# Side-chain changes in a minibinder against a DUF3108 domain-containing protein

The target is a DUF3108 domain-containing protein from Bacteroidota.

Target sequence: MNYLLLALCLGSFTCCQAQLVPSRQAYETKWAKPETGAMTWYVLRDTAAFELGSVTSQVVDSKDQLTLITTVTLKGMKGTWVDSSICAKATLKPIRHVSYNGQRDMVLDFDRVVTGFYTDKRLGKTTRISDTTRAAYFDSNIYPLLIRWLPLKEGFTQKLAIYDYNPSAKTGVITASVNEVSSSTYTSRKAGTRAVWLVDVTDEISNGKSRYFIDKADRKLWKQTIEAGGRSMMMVAVE

Starting binder sequence: DLENGPTIAFAEVDGDYDVEVDVEDDTVYVTIDGEEFEFDIDDPDPHTITHDGKTLWVNVIVVIAGDLLVVIVNIKDLN

This is the structural model for those sequences.
Amino acid sequence: MNYLLLALCLGSFTCCQAQLVPSRQAYETKWAKPETGAMTWYVLRDTAAFELGSVTSQVVDSKDQLTLITTVTLKGMKGTWVDSSICAKATLKPIRHVSYNGQRDMVLDFDRVVTGFYTDKRLGKTTRISDTTRAAYFDSNIYPLLIRWLPLKEGFTQKLAIYDYNPSAKTGVITASVNEVSSSTYTSRKAGTRAVWLVDVTDEISNGKSRYFIDKADRKLWKQTIEAGGRSMMMVAVE
Amino acid sequence: DLENGPTIAFAEVDGDYDVEVDVEDDTVYVTIDGEEFEFDIDDPDPHTITHDGKTLWVNVIVVIAGDLLVVIVNIKDLN
Repeated sequence: MNYLLLALCLGSFTCCQAQLVPSRQAYETKWAKPETGAMTWYVLRDTAAFELGSVTSQVVDSKDQLTLITTVTLKGMKGTWVDSSICAKATLKPIRHVSYNGQRDMVLDFDRVVTGFYTDKRLGKTTRISDTTRAAYFDSNIYPLLIRWLPLKEGFTQKLAIYDYNPSAKTGVITASVNEVSSSTYTSRKAGTRAVWLVDVTDEISNGKSRYFIDKADRKLWKQTIEAGGRSMMMVAVE
Repeated sequence: DLENGPTIAFAEVDGDYDVEVDVEDDTVYVTIDGEEFEFDIDDPDPHTITHDGKTLWVNVIVVIAGDLLVVIVNIKDLN
């Protein structure tokens, strides 16, 4: 046996933790059902919440693929912001991600090379994407859905490999981390008191911190709090 | 502090004002009924301005949404 492997494990706990990548064991398939939902997005300032807009989502299930469609509408913005993410159902291996809004369009085709384009509409500038990666990854747009489908339990942790394209920041394979899972409750106006997992997450997309309130019975996301860039936000399920 | 990228900029206005918002570099340009005001995108504090004899409270809120910078100018009439 190679003694070098033993020495590395003793030297760093963070280096020993494997990142989750697409595989048949990536998620609990019983949770991956067709669904629709809506959340209201707020900015928190002092003790007040200001409505920023809304997010609607749809999970479309086919024999071999899952598609997540999200639509964001911000107050004061003309038009909408639509994302569509297609991945393999068996593993959540990404296939294609498109994202359209009034400011820019993005297309990512996931194969051995990530290809596509990013069009900044204000500048009239299109950047072609050709990104050779050697690691497996999830589409960054899918990761909040994936968190709901993980084998959540008290003390569960998991690092996720995700691919994100951002012309103003890191582009490529980055990390989202489930740092803590605990039990709590959420009071729904219509469904009463719900038992939830509280899931604490950080990611390298925004270097932000999130807390997810995920229903223990059906994995519905009731609420997400977000701290990023010195700003506090939350999303709350529409009832 | 903020990265260059596509920006969504808009106003939420309390009152009957024609407001346009534009962002260039670190400056937020707010045009109220044809009169332009400038605000520092990095200044978190609310502002008070005078327009057409009216006192307006202006709050510039900055949010990062993935690859997009969202700038919201909240304007309240204090008269």

All structures and binding effects described here are computed predictions, not laboratory measurements.

## Strand 1, with positions on strands 6 and 7

The first trial, F10Y on binder strand 1, leaves predicted binding about level with the starting design, which remains the parent sequence. Either ring lies against target K75 and G76, and the added hydroxyl finds no new partner.

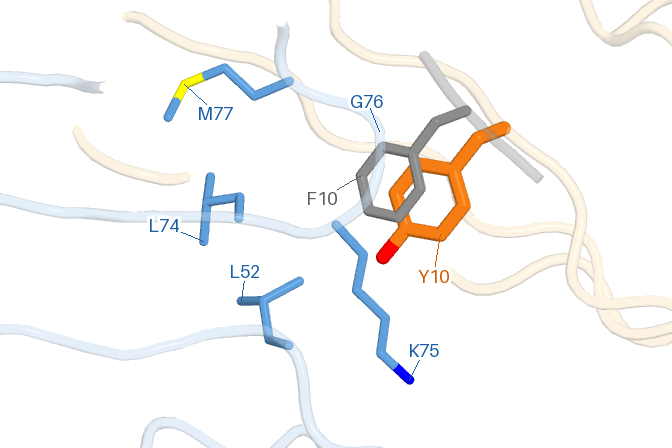
F10Y beside target L74, K75, G76 and M77, with the old side chain in gray, the new one in orange and target residues in blue. These views use one predicted model apiece and draw its polar contacts as dashes; the text follows the consensus of the predictions, so the two can differ.

I8L, on the same strand, also makes little difference to the modelled interaction and is not kept. Leucine retains the contacts with target M77 and Q103 and adds target L74, while binder L68 and I72 reach target Q103 and F50, respectively. Extra contacts alone do not guarantee a better design.

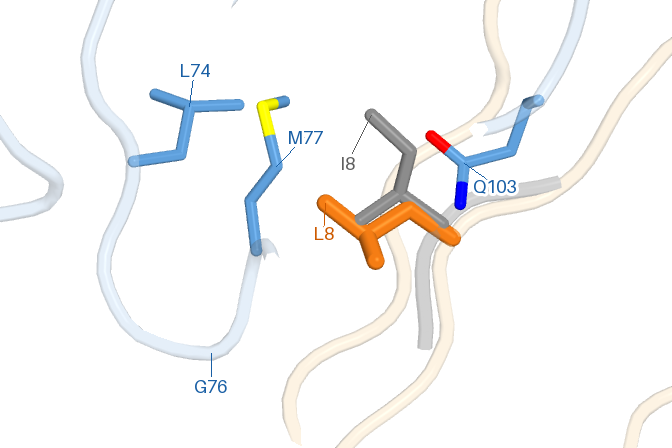
I8L beside target L74, M77 and Q103.

F10A+L68Y gives a predicted loss and is dropped. In the parent sequence, F10 rests on target K75 and G76, and L68 on strand 7 meets target W81. The variant cannot be placed reliably on the target. Removing one ring may cost packing and adding another may cause crowding, but the two effects cannot be separated.

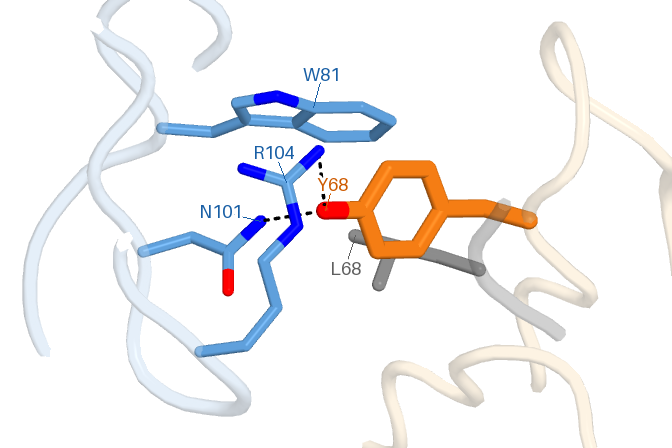
L68Y near target W81, N101 and R104.

With I8K+N59E, the design is far less likely to bind, by the model, and the parent sequence stands. The pair puts charges where I8 contacts target M77 and Q103 and where N59, on strand 6, hydrogen-bonds to target R45. No dependable bound structure emerges. Partly burying a lysine could be costly, although neither change is tested alone.

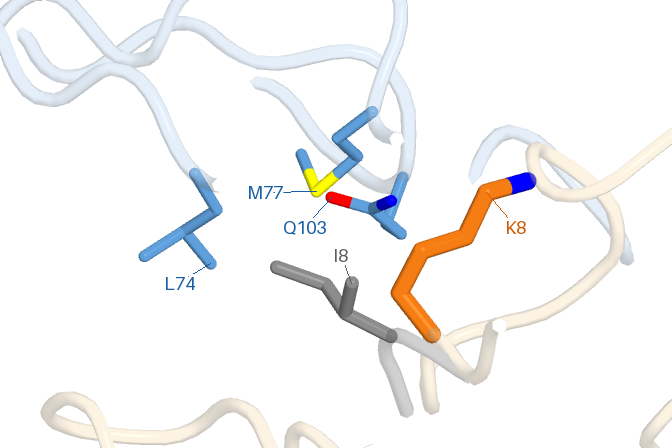
I8K near target L74, M77 and Q103.

## The N-terminal loop and the target's arginines

G5Y strengthens the modelled interaction and enters the parent sequence. Glycine in this binder loop makes a backbone hydrogen bond to target S168, whereas tyrosine packs against that residue. The ring may help by covering more surface, and replacing glycine may also restrain the loop.

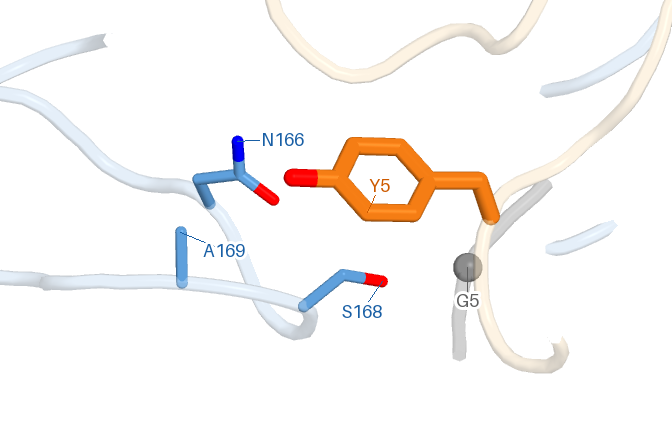
G5Y beside target N166, S168 and A169.

Predicted binding is essentially unchanged by V62I on strand 6, so valine stays. The backbone hydrogen bond to target R231 persists, and the larger side chain adds packing against that arginine without evident benefit.

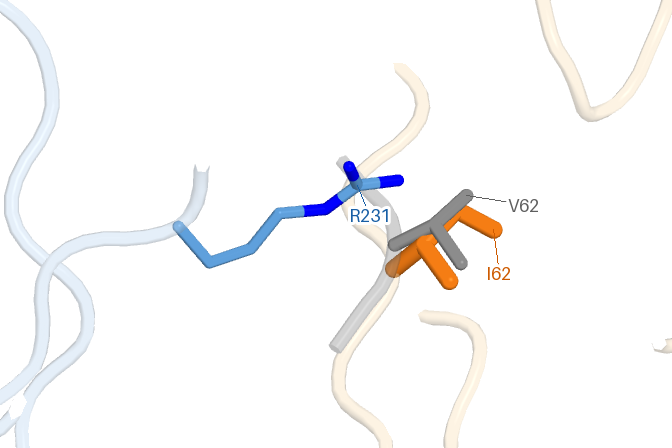
V62I beside target R231.

N59L brings a predicted gain and is carried forward. In the current parent sequence, N59 only grazes target R45, while leucine settles against it. Arginine offers a hydrocarbon stem as well as a charged tip, which may explain why a nonpolar neighbor suits it.

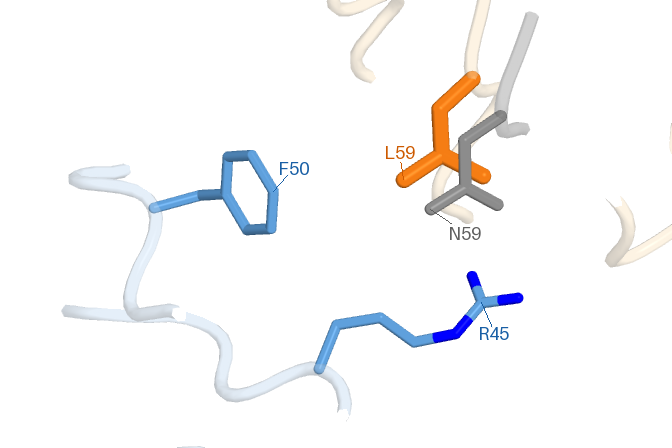
N59L beside target R45 and F50.

V62D is neutral in the prediction and is not adopted. Aspartate keeps the backbone hydrogen bond to target R231 and adds a salt bridge, and binder V63 also comes against that arginine. The similar results for valine, isoleucine and aspartate suggest that the backbone matters more here than the side chain.

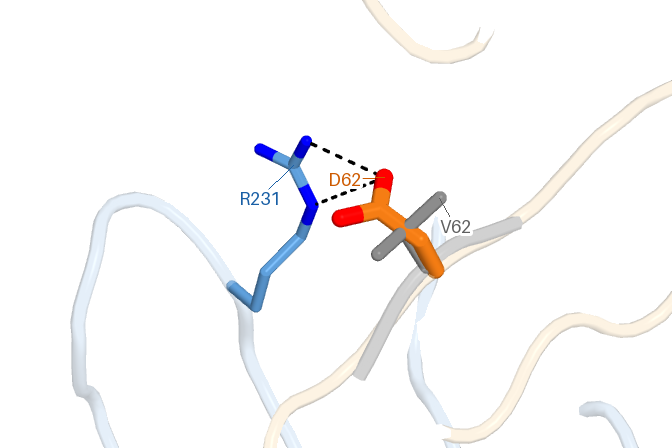
V62D beside target R231.

After L59D, the modelled interaction is about as strong as before, and leucine is retained. A salt bridge replaces the packing against target R45. Binder F10, I61 and V63 gain contacts with target L52, R45 and R231, respectively, while binder I61, A65 and I72 lose theirs with target V43, W81 and L52. Position 59 seems able to engage the arginine through either packing or charge.

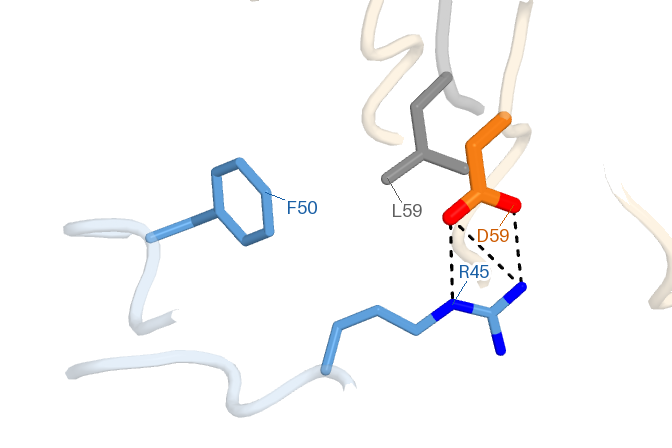
L59D beside target R45 and F50.

## The binder's loops and neighboring strand positions

P6A+N74I yields no clear predicted gain or loss, and the pair is set aside. Proline in the N-terminal loop sits against target Q103 and R104, which alanine scarcely reaches. On strand 7, both asparagine and isoleucine at position 74 contact target F50. The changes could each be neutral, or they could offset one another.

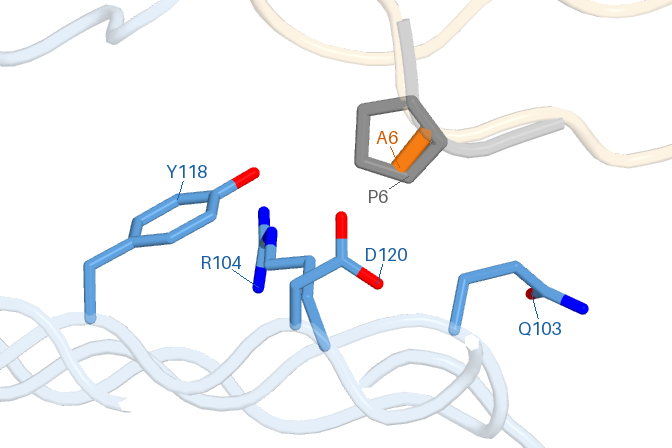
P6A near target Q103, R104, Y118 and D120.

The modelled interaction gets weaker with G66Y, in the loop between strands 6 and 7, so glycine stays. Tyrosine reaches target W81, but the backbone hydrogen bond to target N166 is lost. This turn may depend on a backbone shape that glycine adopts more easily.

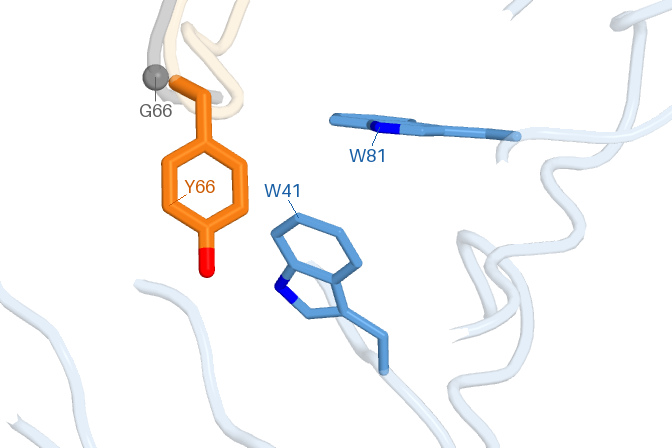
G66Y near target W41 and W81.

A65D, next door on strand 6, leaves the design about as likely to bind, by the model, and is not kept. Like alanine, aspartate lies against target W41 and W81. Binder I8 also gains contact with target W81, and binder F10 with target L74 and M77. These additions might balance the cost of placing a charge beside two aromatic rings.

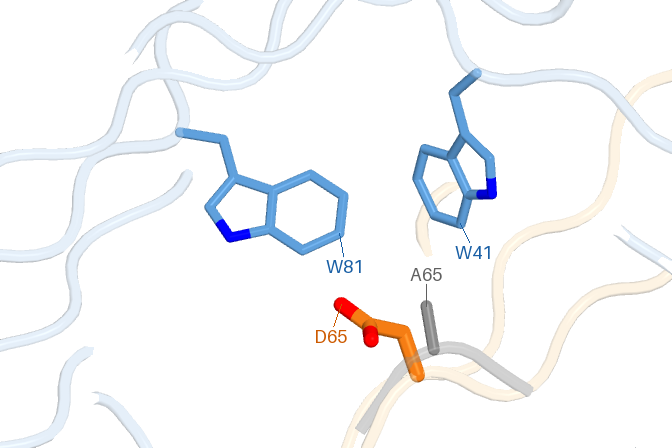
A65D beside target W41 and W81.

N4E, in the N-terminal loop, has no appreciable predicted effect, and asparagine remains. Both residues hydrogen-bond to target S168 through the backbone, which probably makes the side chain secondary.

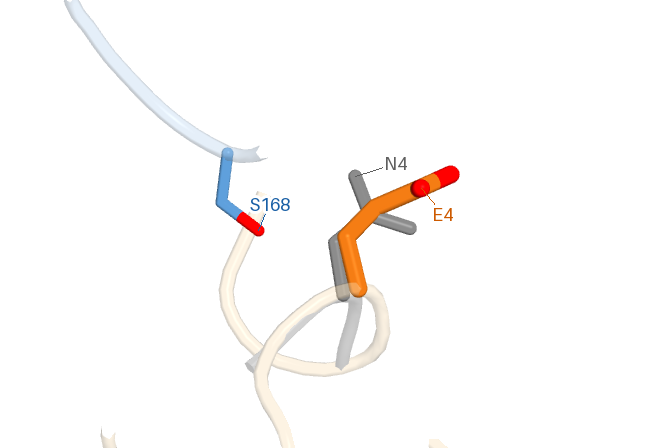
N4E beside target S168.

## Strand 7 and the N-terminus

I72K on strand 7 produces a large predicted gain and joins the parent sequence. Lysine preserves the packing against target L52 and adds a hydrogen bond to the backbone of target E51. Elsewhere, binder F10 picks up target L74 and M77, and binder L59 meets target F50. Lysine plausibly does two jobs, with its carbon chain standing in for isoleucine and its amino group reaching a backbone carbonyl. Although target E51 is acidic, the modelled contact is not a salt bridge.

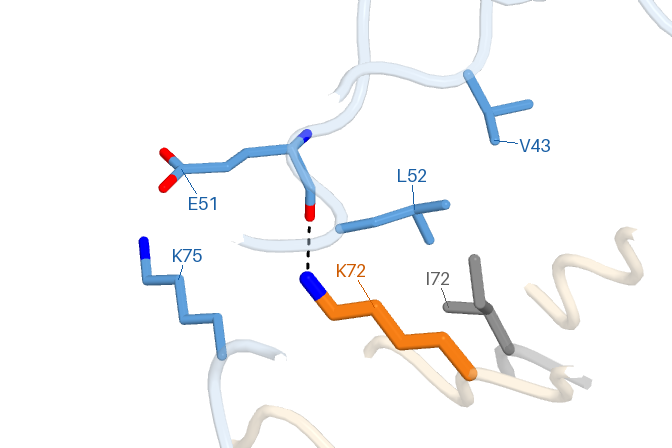
I72K among target V43, E51, L52 and K75.

V70I+N74I makes binding more likely, by the model, and both strand 7 changes are kept. Binder V70 only brushes target L74, whereas I70 fits against both that leucine and target W41. Binder N74 has no stable target contact in this parent sequence, while I74 rests on target F50. Binder K72 gains a hydrogen bond to the backbone of target K75, and binder L68 loses contact with target R104. Fuller nonpolar packing is a likely explanation, but neither change is isolated, since the earlier trial of N74I also includes a second change.

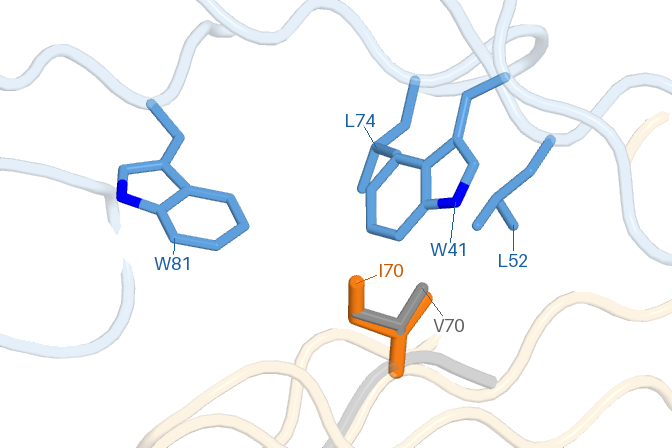
V70I among target W41, L52, L74 and W81.

With I74M, predicted binding holds steady, and isoleucine is retained. Both side chains lie against target F50, suggesting that this ring accepts either a branched or a flexible nonpolar partner.

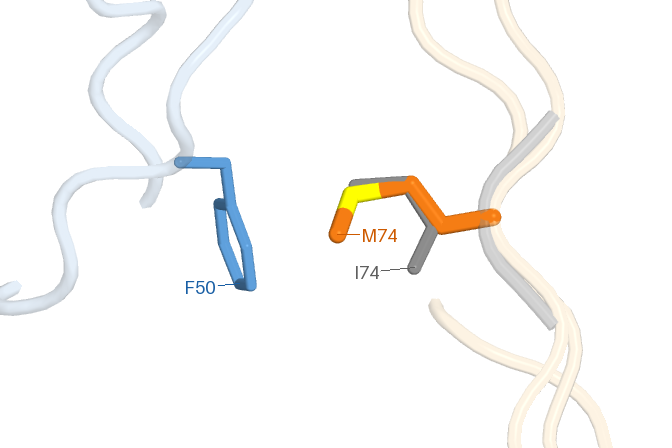
I74M beside target F50.

E3S, in the N-terminal loop, leaves the modelled interaction much the same and is not adopted. Neither residue makes more than glancing contact with target R122, so the negative charge appears to contribute little.

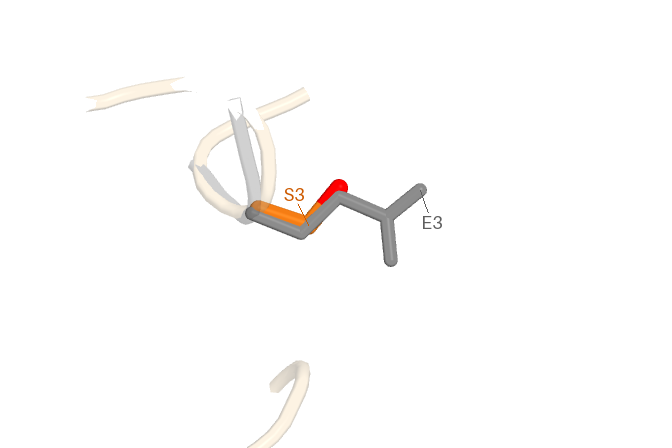
E3S, with no target residue close enough to be drawn.

## The interface as a whole

The best design in the series carries G5Y+N59L+V70I+I72K+N74I. Its interface is predicted with confidence, and its modelled interaction is far stronger than that of the starting design.

Final binder sequence: DLENYPTIAFAEVDGDYDVEVDVEDDTVYVTIDGEEFEFDIDDPDPHTITHDGKTLWVLVIVVIAGDLLIVKVIIKDLN

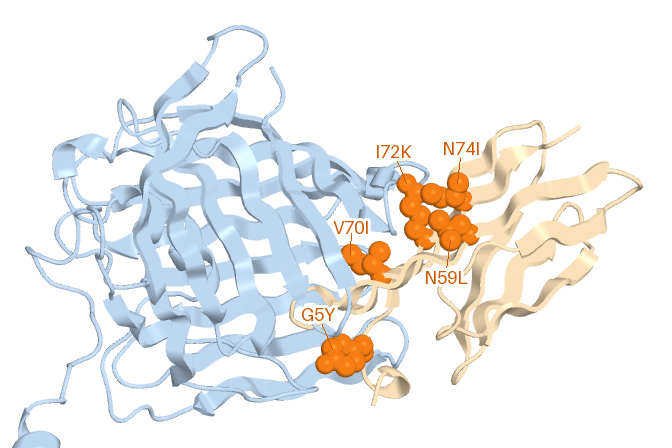
The whole final complex, with the target in pale blue, the binder in pale orange and side chains that differ from the start as orange spheres.

The predictions favor a binder that covers the target's aromatic and aliphatic residues with a largely nonpolar sheet. Binder I8 and F10 cover target L74 and M77, and binder V63, A65, L68 and I70 gather around target W41 and W81. Binder L59, I61 and I74 meet target F50, with aspartate an acceptable alternative at position 59 and methionine at 74.

The largest predicted gain comes from lysine at binder position 72, which combines packing with hydrogen bonding to the target backbone. Tyrosine is favored over glycine at position 5, beside target S168. Binder E12 and D67 form salt bridges with target K75 and R104, respectively, although no trial tests their importance. Binder positions 4 and 62 bond through the backbone and tolerate the side chains tried, and new salt bridges at 59 or 62 offer no advantage over the parent sequence.

The predictions argue against a bulky replacement for binder G66. They also disfavor removing the ring at position 10 while adding one at 68 and, most strongly, combining lysine at 8 with glutamate at 59.